# Fitting a nanobody to the UPF0102 protein COT25_03000

A helix-borne phenylalanine, flanked by histidine and arginine, marked the binding site on COT25_03000, a UPF0102 protein from the Parcubacteria group. The structures and binding effects described here came from computation, and none was an experimental finding.

Target sequence: MKHIQVGNTGERIARKFCIRKGWNILHTNWRAGRGELDIVAQDGATTIFIEVKSRTSDTFGYPEEALTPHKQQSLRKVISAYCAHFRITRFRVDVLCVEIKGRKANVRHLKDVELLPNSR

Starting nanobody: QVQLVESGGGLVQAGGSLRLSCAASGFLSRIGLLAWYRQAPGKEREWVAAIFIRVGETKYADSVKGRFTISRDNAKNTVYLQMNSLKPEDTAVYYCYVPNGDPYWGQGTQVTVSA

Here is the predicted structure of the unmutated complex.
């Protein structure tokens, strides 16, 4: 599967995952400035900002599942824009790791990922 | 897919009131967020108000807070925008918006507030 189609397929699988969890999908690919939110969902009173990571290999591990400092900064900015726009006061960030092996896909859900690493 | 139909627009004198309706196809409970936007001639579309359907929480832009109230009637699959103390600067086309994965916009309803 080509890289672009792996990403599109992964986001479609992630959206289905959210629906099966009983979450309402608010936005997909929401943009502000140069930043983008892959999926914004709602579970009760909590808004969930979901980063989707897609790949065709079985190489998931801590470094590959972690959000890089640059990605964390970009997410923080676009999340701030979203929250200001819709007046969101309660949120978390999740990562959905979608691994596509042929015609099968596995989803690993990393719930409540911390964006602000303690660098001091 | 979600289809949205706005109604209730019209001409009103400053200080008056209007109630806009947004009727949605299907059940409101399947919609997480419904928002109202407006666009005055020559201006960008701007956010006005939103309701998080399942929890019933409402949010308002500062320019309309205290004057506009968003509410819902799940039996009619309809969300309302009650607009009180209308000002000429509220004149715009008002759009109902649902960001249900794919963005859905209504066709808009004109509100004109005369001095």
């Amino acid at each position: 599967m080509k890289h672009i189609q792996v990403g599109n397929t992964g986001e479609r699988i992630a959206r289905k995952f959210c629906i099966r969890k009983g979450w309402n999908i608010l936005h997909t690919n929401w943009r502000a400035g140069r930043g983008e939110l892959d999926i914004v969902a709602q579970d009760g009173a909590t808004t969930i900002f979901i980063e989707v990571k897609s790949r065709t290999s079985d190489t998931f591990g801590y470094p590959e599942e972690a959000l890089t400092p640059h990605k964390q900064q970009s997410l923080r900015k676009v999340i701030s824009a979203y929250c200001a726009h819709f007046r969101i006061t309660r949120f978390r960030v999740d990562v959905l790791c979608v691994e596509i092996k042929g015609r099968k896909a596995n989803v690993r859900h990393l719930k409540d990922v911390e964006l602000l690493p303690n660098s001091r | 897919q979600v289809q949205l139909v706005e109604s209730g627009g019209g001409l009103v004198q400053a200080g008056g009131s209007l109630r806009l309706s947004c009727a949605a196809s299907g059940f409101l409970s399947r919609i997480g967020l419904l928002a109202w936007y407006r666009q005055a001639p020559g201006k960008e579309r701007e956010w006005v108000a939103a309701i998080f359907i399942r929890v019933g929480e409402t949010k308002y832009a500062d320019s309309v807070k205290g004057r506009f109230t968003i509410s819902r009637d799940n039996a009619k699959n309809t969300v309302y925008l009650q607009m009180n103390s209308l000002k000429p600067e509220d004149t715009a086309v008002y759009y109902c918006y649902v960001p249900n994965g794919d963005p859905y916009w209504g066709q808009g309803t004109q509100v004109t507030v005369s001095a």

Numbering runs sequentially along each chain, not by an antibody scheme. That phenylalanine, the target's Phe86, initially lay against Leu33 of the binder's CDR1. The binder's framework met the neighboring His85 and Arg87, CDR2 reached Asn24, Gln42 and Ile88, and CDR3 followed the target strand from Leu26 to Thr28. Each variant was built on the baseline, the best design up to that point, and compared with it.

## 1. R30S/P99T

The binder's Arg30, in CDR1, made a backbone hydrogen bond to the target's Asn24, while Pro99 in CDR3 rested on Leu26 and His27. Together, the replacements were predicted to increase affinity, and the variant became the baseline.

Ser30 only grazed the target. Thr99 kept the packing and added a hydrogen bond to the Leu26 backbone, plausibly useful because proline has no donor to offer a strand. Elsewhere, the binder's Asp102 gained a salt bridge with the target's Arg15, so credit could not be assigned to one contact or replacement.

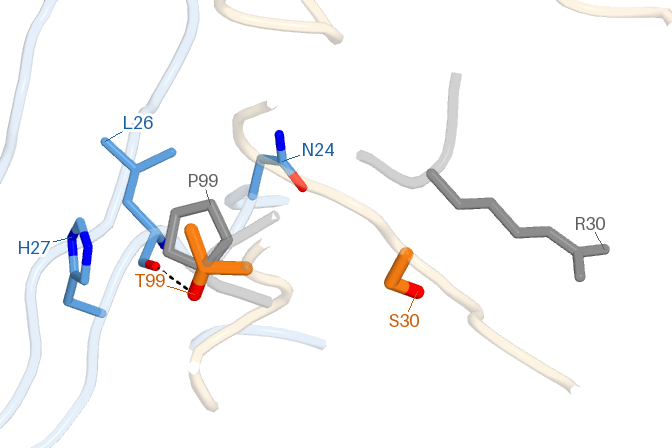
R30S/P99T near the target's Asn24, Leu26 and His27, with old side chains gray, new ones orange and target residues blue. Each close-up shows one of several predicted models, with close polar atoms joined by dashes; only those that persist from model to model count as bonds in the text.

## 2. G101K

Gly101 in CDR3 hydrogen-bonded through its backbone to the target's Leu26 and Thr28. Predicted engagement fell far below the baseline, and no reliable pose emerged. Glycine lets a backbone approach closely and bend unusually, and lysine probably interfered with one or both.

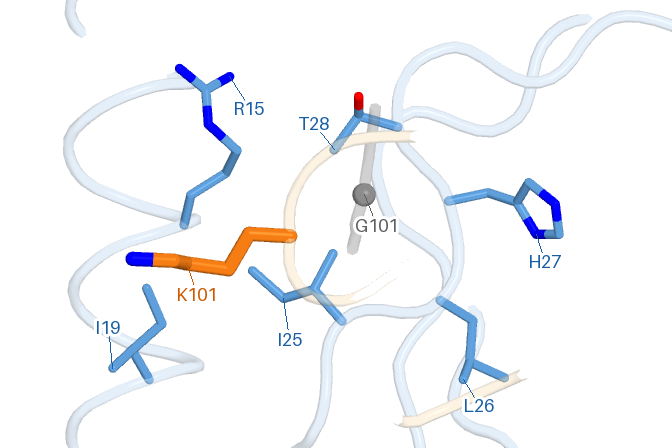
G101K beside the target's Arg15, Leu26, His27 and Thr28.

## 3. F52Y

Phe52 in CDR2 nestled against the target's Leu26 and Ile88. With tyrosine in place, modelled binding was much worse, and the nanobody could not be placed with confidence. The only addition was a hydroxyl, which suggested that this hydrophobic patch lacked room or a partner for it.

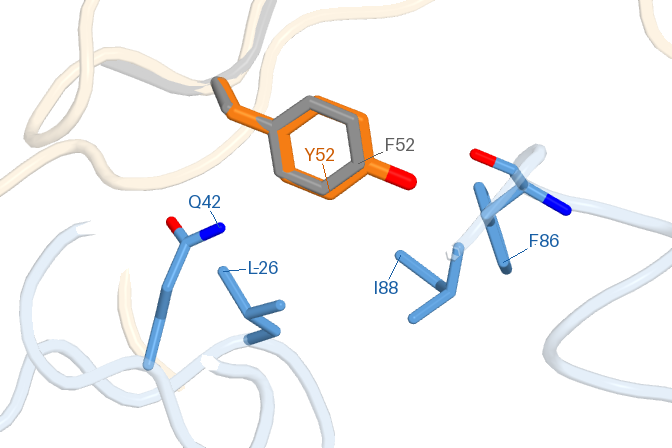
F52Y laid onto the earlier pose, near the target's Leu26, Gln42, Phe86 and Ile88.

## 4. G32N/T99P

Gly32 in CDR1 brushed the target's Asn24 to Leu26, and Thr99 hydrogen-bonded to the Leu26 backbone. The replacements made the nanobody a far poorer predicted binder, with no trustworthy pose. Proline could not supply that bond, but the starting design had docked with proline there, so crowding by Asn32 may also have contributed.

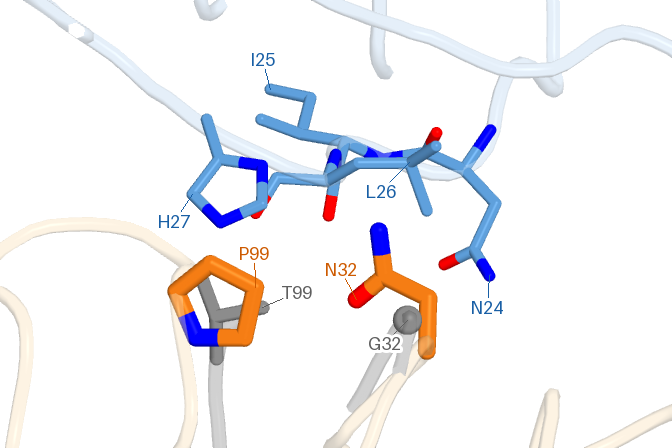
G32N/T99P superimposed on the earlier pose, along the target's Asn24 to His27.

## 5. N100L/G101H

In CDR3, Asn100 made a backbone hydrogen bond to the target's Arg15, and Gly101 lay along Leu26 and Thr28. The pair severely hurt computed binding and left the pose uncertain. Losing glycine could have been enough, as in G101K, so little was learned about Leu100.

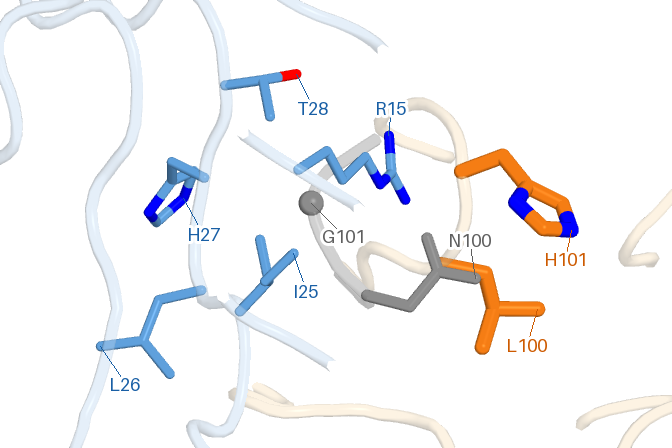
N100L/G101H overlaid on the earlier pose, near the target's Arg15, Leu26 and Thr28.

## 6. K59R/G101R

Lys59 in CDR2 lay against the target's Arg87 and hydrogen-bonded to its backbone, while Gly101 held the strand at Leu26 and Thr28. The double change sharply decreased predicted affinity, and no convincing complex formed. Arginine preserved the charge at binder position 59, making the lost glycine the likelier cause.

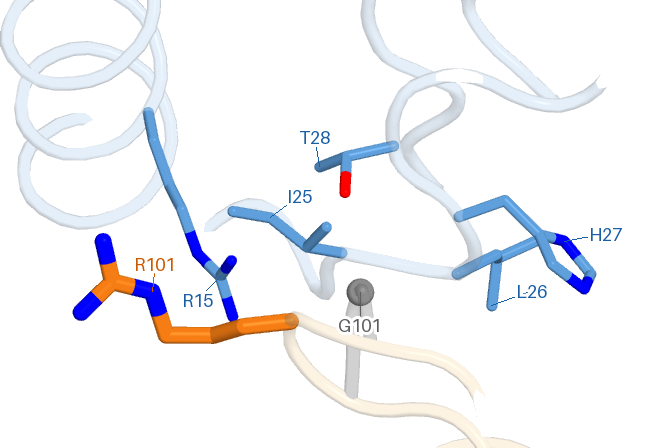
G101R laid onto the earlier pose, beside the target's Arg15 and Ile25 to Thr28.

## 7. R54S/N100Y

Arg54 in CDR2 hydrogen-bonded to the backbone of the target's Gly22 and leaned on Asn24, and Asn100 bonded to Arg15. Modelled engagement was comparable to the baseline, which was retained.

Ser54 still touched Asn24 and found a hydrogen bond to Gln42 instead. Tyr100 kept the Arg15 bond, which needed only its backbone. Gains and losses elsewhere, including the loss of the binder's Asp102 salt bridge, may have balanced out.

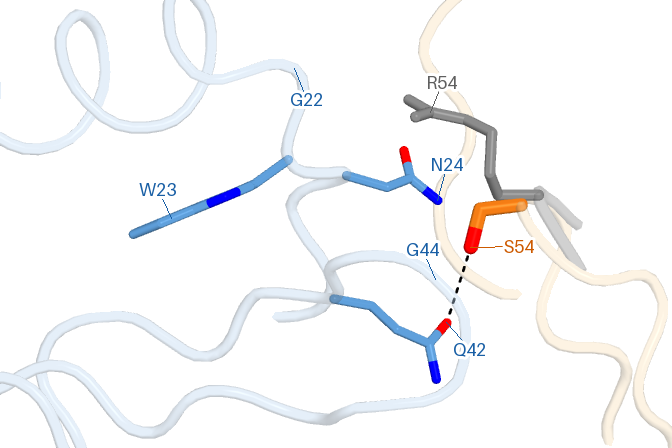
R54S among the target's Gly22, Asn24 and Gln42.

## 8. L33Y/K59E

The binder's Leu33 packed against the target's Phe86, and Lys59 bonded to the Arg87 backbone. With both replaced, the target was predicted to be engaged far less well, in no dependable pose. Glutamate might seem suited to an arginine, but it cannot donate a hydrogen bond to a backbone carbonyl as lysine can. Tyrosine may also have crowded Phe86.

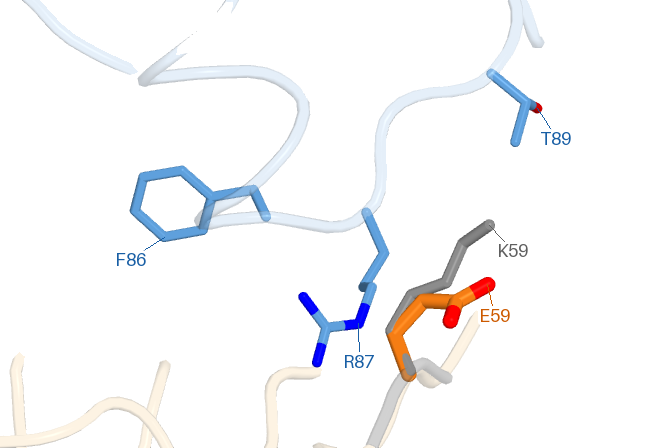
K59E superimposed on the earlier pose, near the target's Phe86, Arg87 and Thr89.

## 9. G32S

The binder's Gly32 made only glancing contact with the target's Asn24, Ile25 and Leu26. Serine left expected binding about the same and was not carried forward.

Ser32 hydrogen-bonded to the Ile25 backbone and packed against Leu26, while the binder's Asp102 gained a bond to Thr28. A small side chain evidently fitted, but extra contacts brought no clear benefit, perhaps because burying polar groups costs them their bonds to water.

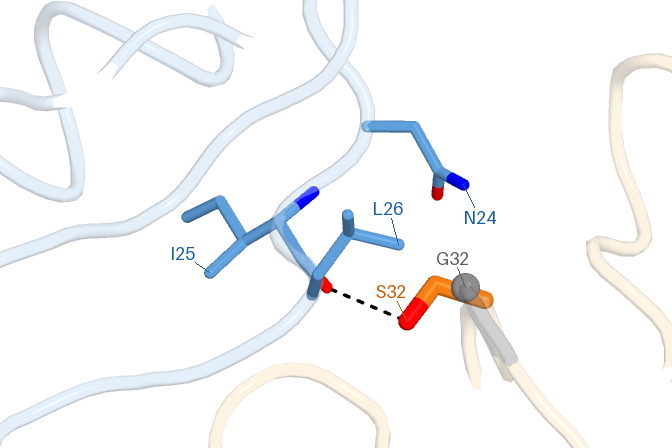
G32S against the target's Asn24, Ile25 and Leu26.

## 10. F52T/K59Y

In CDR2, Phe52 covered the target's Leu26 and Ile88, and Lys59 held the Arg87 backbone. This combination greatly hurt predicted binding and gave no credible pose. Threonine was probably too small and polar for the patch, and tyrosine may have missed the backbone bond, but their effects could not be separated.

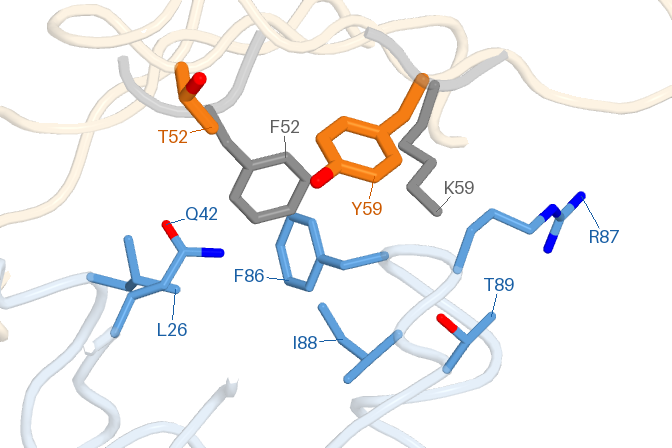
F52T/K59Y overlaid on the earlier pose, near the target's Leu26, Arg87 and Ile88.

## 11. L33H

The binder's Leu33 made a nonpolar contact with the target's Phe86. Histidine alone caused a large drop in predicted affinity, leaving the binding mode unresolved. Its flat, polar ring was probably a poor substitute for leucine's branched hydrocarbon against this phenyl ring.

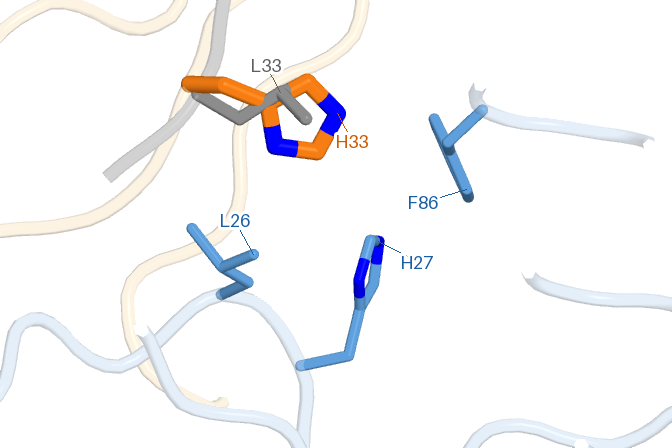
L33H laid onto the earlier pose, beside the target's Leu26, His27 and Phe86.

## 12. F52N/D102E

The binder's Phe52 sat on the target's Leu26 and Ile88, and Asp102 in CDR3 formed a salt bridge with Arg15. Computed engagement was greatly reduced, with no reliable placement. Glutamate kept the negative charge, whereas asparagine gave up a broad hydrophobic surface and was the stronger suspect.

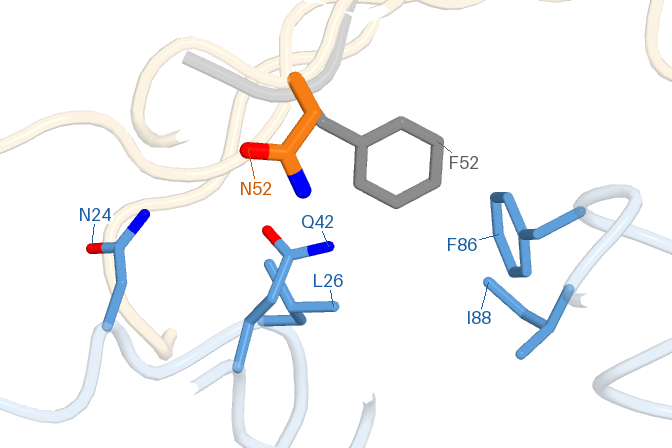
F52N superimposed on the earlier pose, near the target's Leu26, Gln42 and Ile88.

## 13. F52L/T99V

The binder's Phe52 touched the target's Leu26 and Ile88, and Thr99 bonded to the Leu26 backbone. With leucine and valine in place, modelled binding was far weaker and no pose was convincing. Leucine lacked the ring's reach and valine lacked threonine's hydroxyl. Either loss could have mattered, even though both replacements looked conservative.

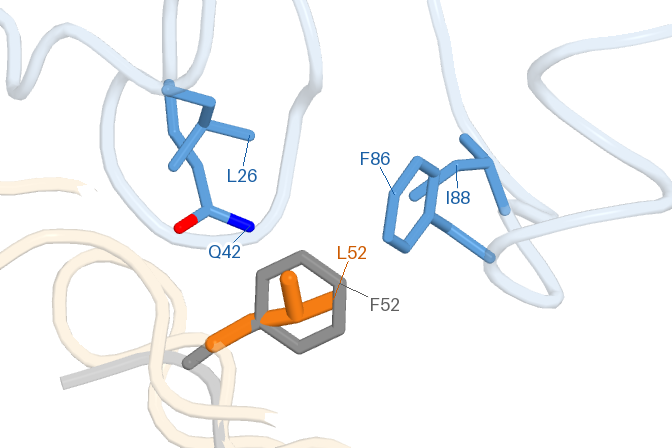
F52L overlaid on the earlier pose, among the target's Leu26, Phe86 and Ile88.

## 14. G101W

The binder's Gly101 paired its backbone with the target's Leu26 and Thr28. Tryptophan made the nanobody bind much worse in the prediction, without a settled pose. Its chemistry differs greatly from lysine's, so the shared outcome pointed to limited space or a need for glycine's flexibility.

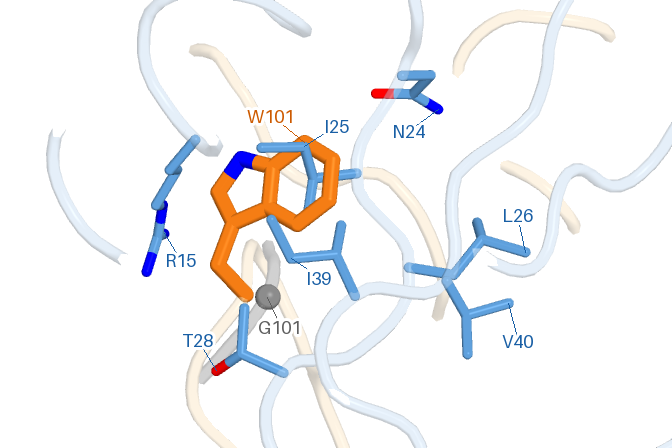
G101W laid onto the earlier pose, near the target's Arg15, Ile25, Leu26 and Thr28.

## 15. N100K

The binder's Asn100 reached the target's Arg15 through a backbone hydrogen bond. Lysine helped predicted binding, and this variant became the baseline.

Lys100 kept that bond, while the binder's Asp102 traded its Arg15 salt bridge for a hydrogen bond to Thr28. The loop may have settled differently, but the contacts did not clearly explain the gain.

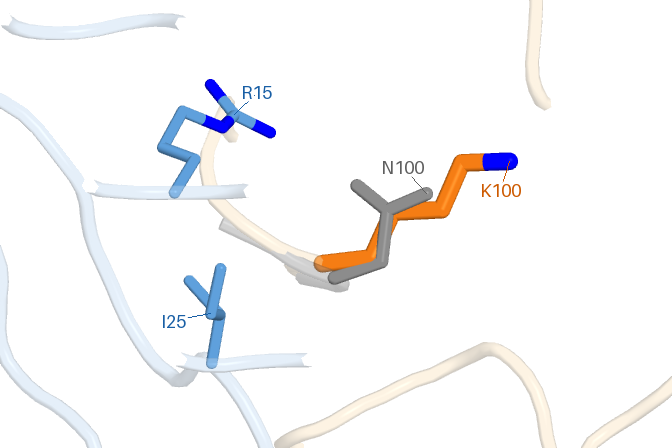
N100K beside the target's Arg15 and Ile25.

## 16. L33M/R54Y

The binder's Leu33 lay on the target's Phe86, and Arg54 touched Asn24 and bonded to the Gly22 backbone. Changing both steeply lowered predicted affinity and yielded no dependable complex. Arg54 had been replaceable in R54S/N100Y, so tyrosine's bulk or methionine's different shape was a likelier problem than the missing arginine.

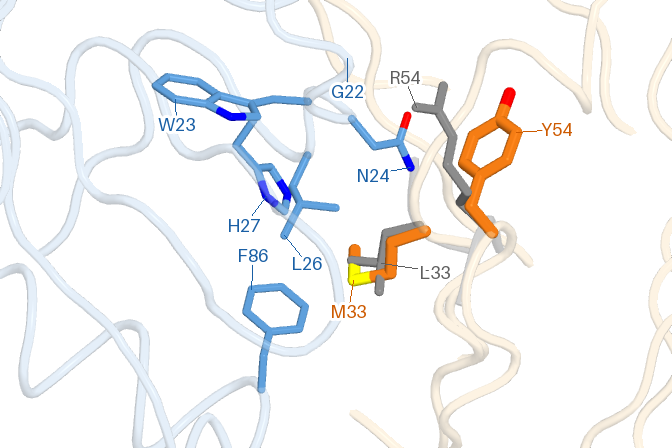
L33M/R54Y superimposed on the earlier pose, near the target's Gly22, Asn24 and Phe86.

## 17. L33Y/R54L

The binder's Leu33 and Arg54 again started against the target's Phe86 and its Gly22 to Asn24 stretch, respectively. Predicted engagement was far below the baseline, and the pose was uncertain. Leu54 offered no side-chain hydrogen bond, and the result also matched every earlier replacement of Leu33, suggesting a shape-sensitive contact with Phe86.

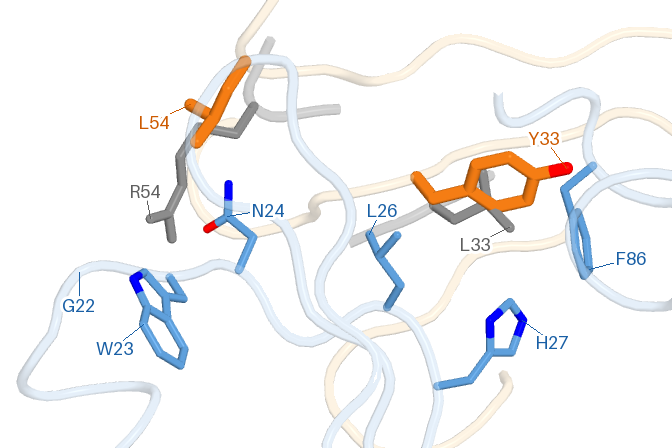
L33Y/R54L with the target's Gly22, Asn24, His27 and Phe86.

## 18. I31L/D102E

Ile31 in CDR1 skimmed the target's Asn24, and Asp102 hydrogen-bonded to Thr28. With both replacements in place, the target was predicted to be engaged better, and the variant became the baseline.

Leu31 and Glu102 touched those same residues only lightly. The binder's Gly32 gained a backbone hydrogen bond to Asn24, while Gly101 lost its bond to Leu26. Small loop adjustments may have helped, though the contacts gave no clear explanation. Glu102's acceptability here strengthened the case against Asn52 in variant 12.

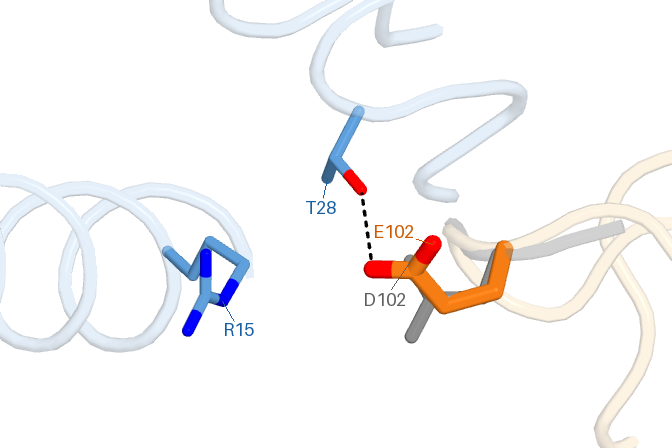
D102E near the target's Arg15 and Thr28.

## The resulting design

The best design overall carried R30S/I31L/P99T/N100K/D102E. It was predicted to bind far better than the starting nanobody, with moderate confidence in the modelled interface.

Final sequence: QVQLVESGGGLVQAGGSLRLSCAASGFLSSLGLLAWYRQAPGKEREWVAAIFIRVGETKYADSVKGRFTISRDNAKNTVYLQMNSLKPEDTAVYYCYVTKGEPYWGQGTQVTVSA

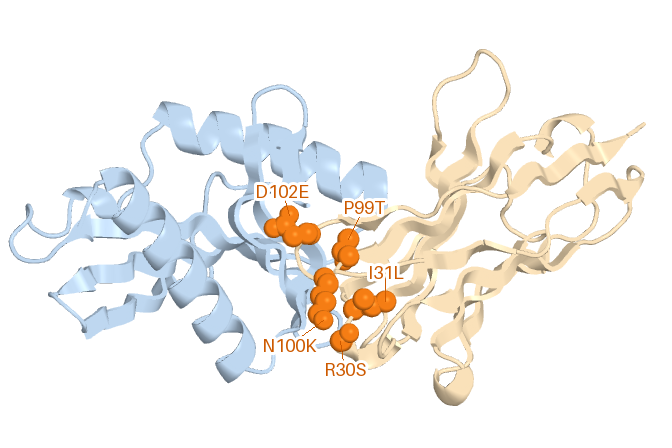
The whole final complex, with the target pale blue, the binder pale orange and side chains that differ from the start as orange spheres.

## What the predictions favored

On the target's hydrophobic surface, the predictions favored leucine at binder position 33 against Phe86 and phenylalanine at 52 against Leu26 and Ile88. Along the target strand, they favored glycine at 101 for backbone pairing with Thr28 and threonine at 99 for a bond to the Leu26 backbone, though threonine's benefit was never isolated.

The binder's Lys59, bonded to the Arg87 backbone, seemed worth keeping, although it was only ever replaced alongside another sensitive residue. Its Tyr37, Trp47 and Tyr97 met the target's His85, Arg87 and His27, respectively, but were never varied.

There was more freedom at binder position 32, which accepted glycine or serine, and at 54, where arginine or serine could hydrogen-bond to the target. Lysine was preferred at 100, and Ser30, Leu31 and Glu102 were accepted at the margins. The clearest things to avoid were a large side chain at 101, a polar ring at 33 and even an added hydroxyl at 52.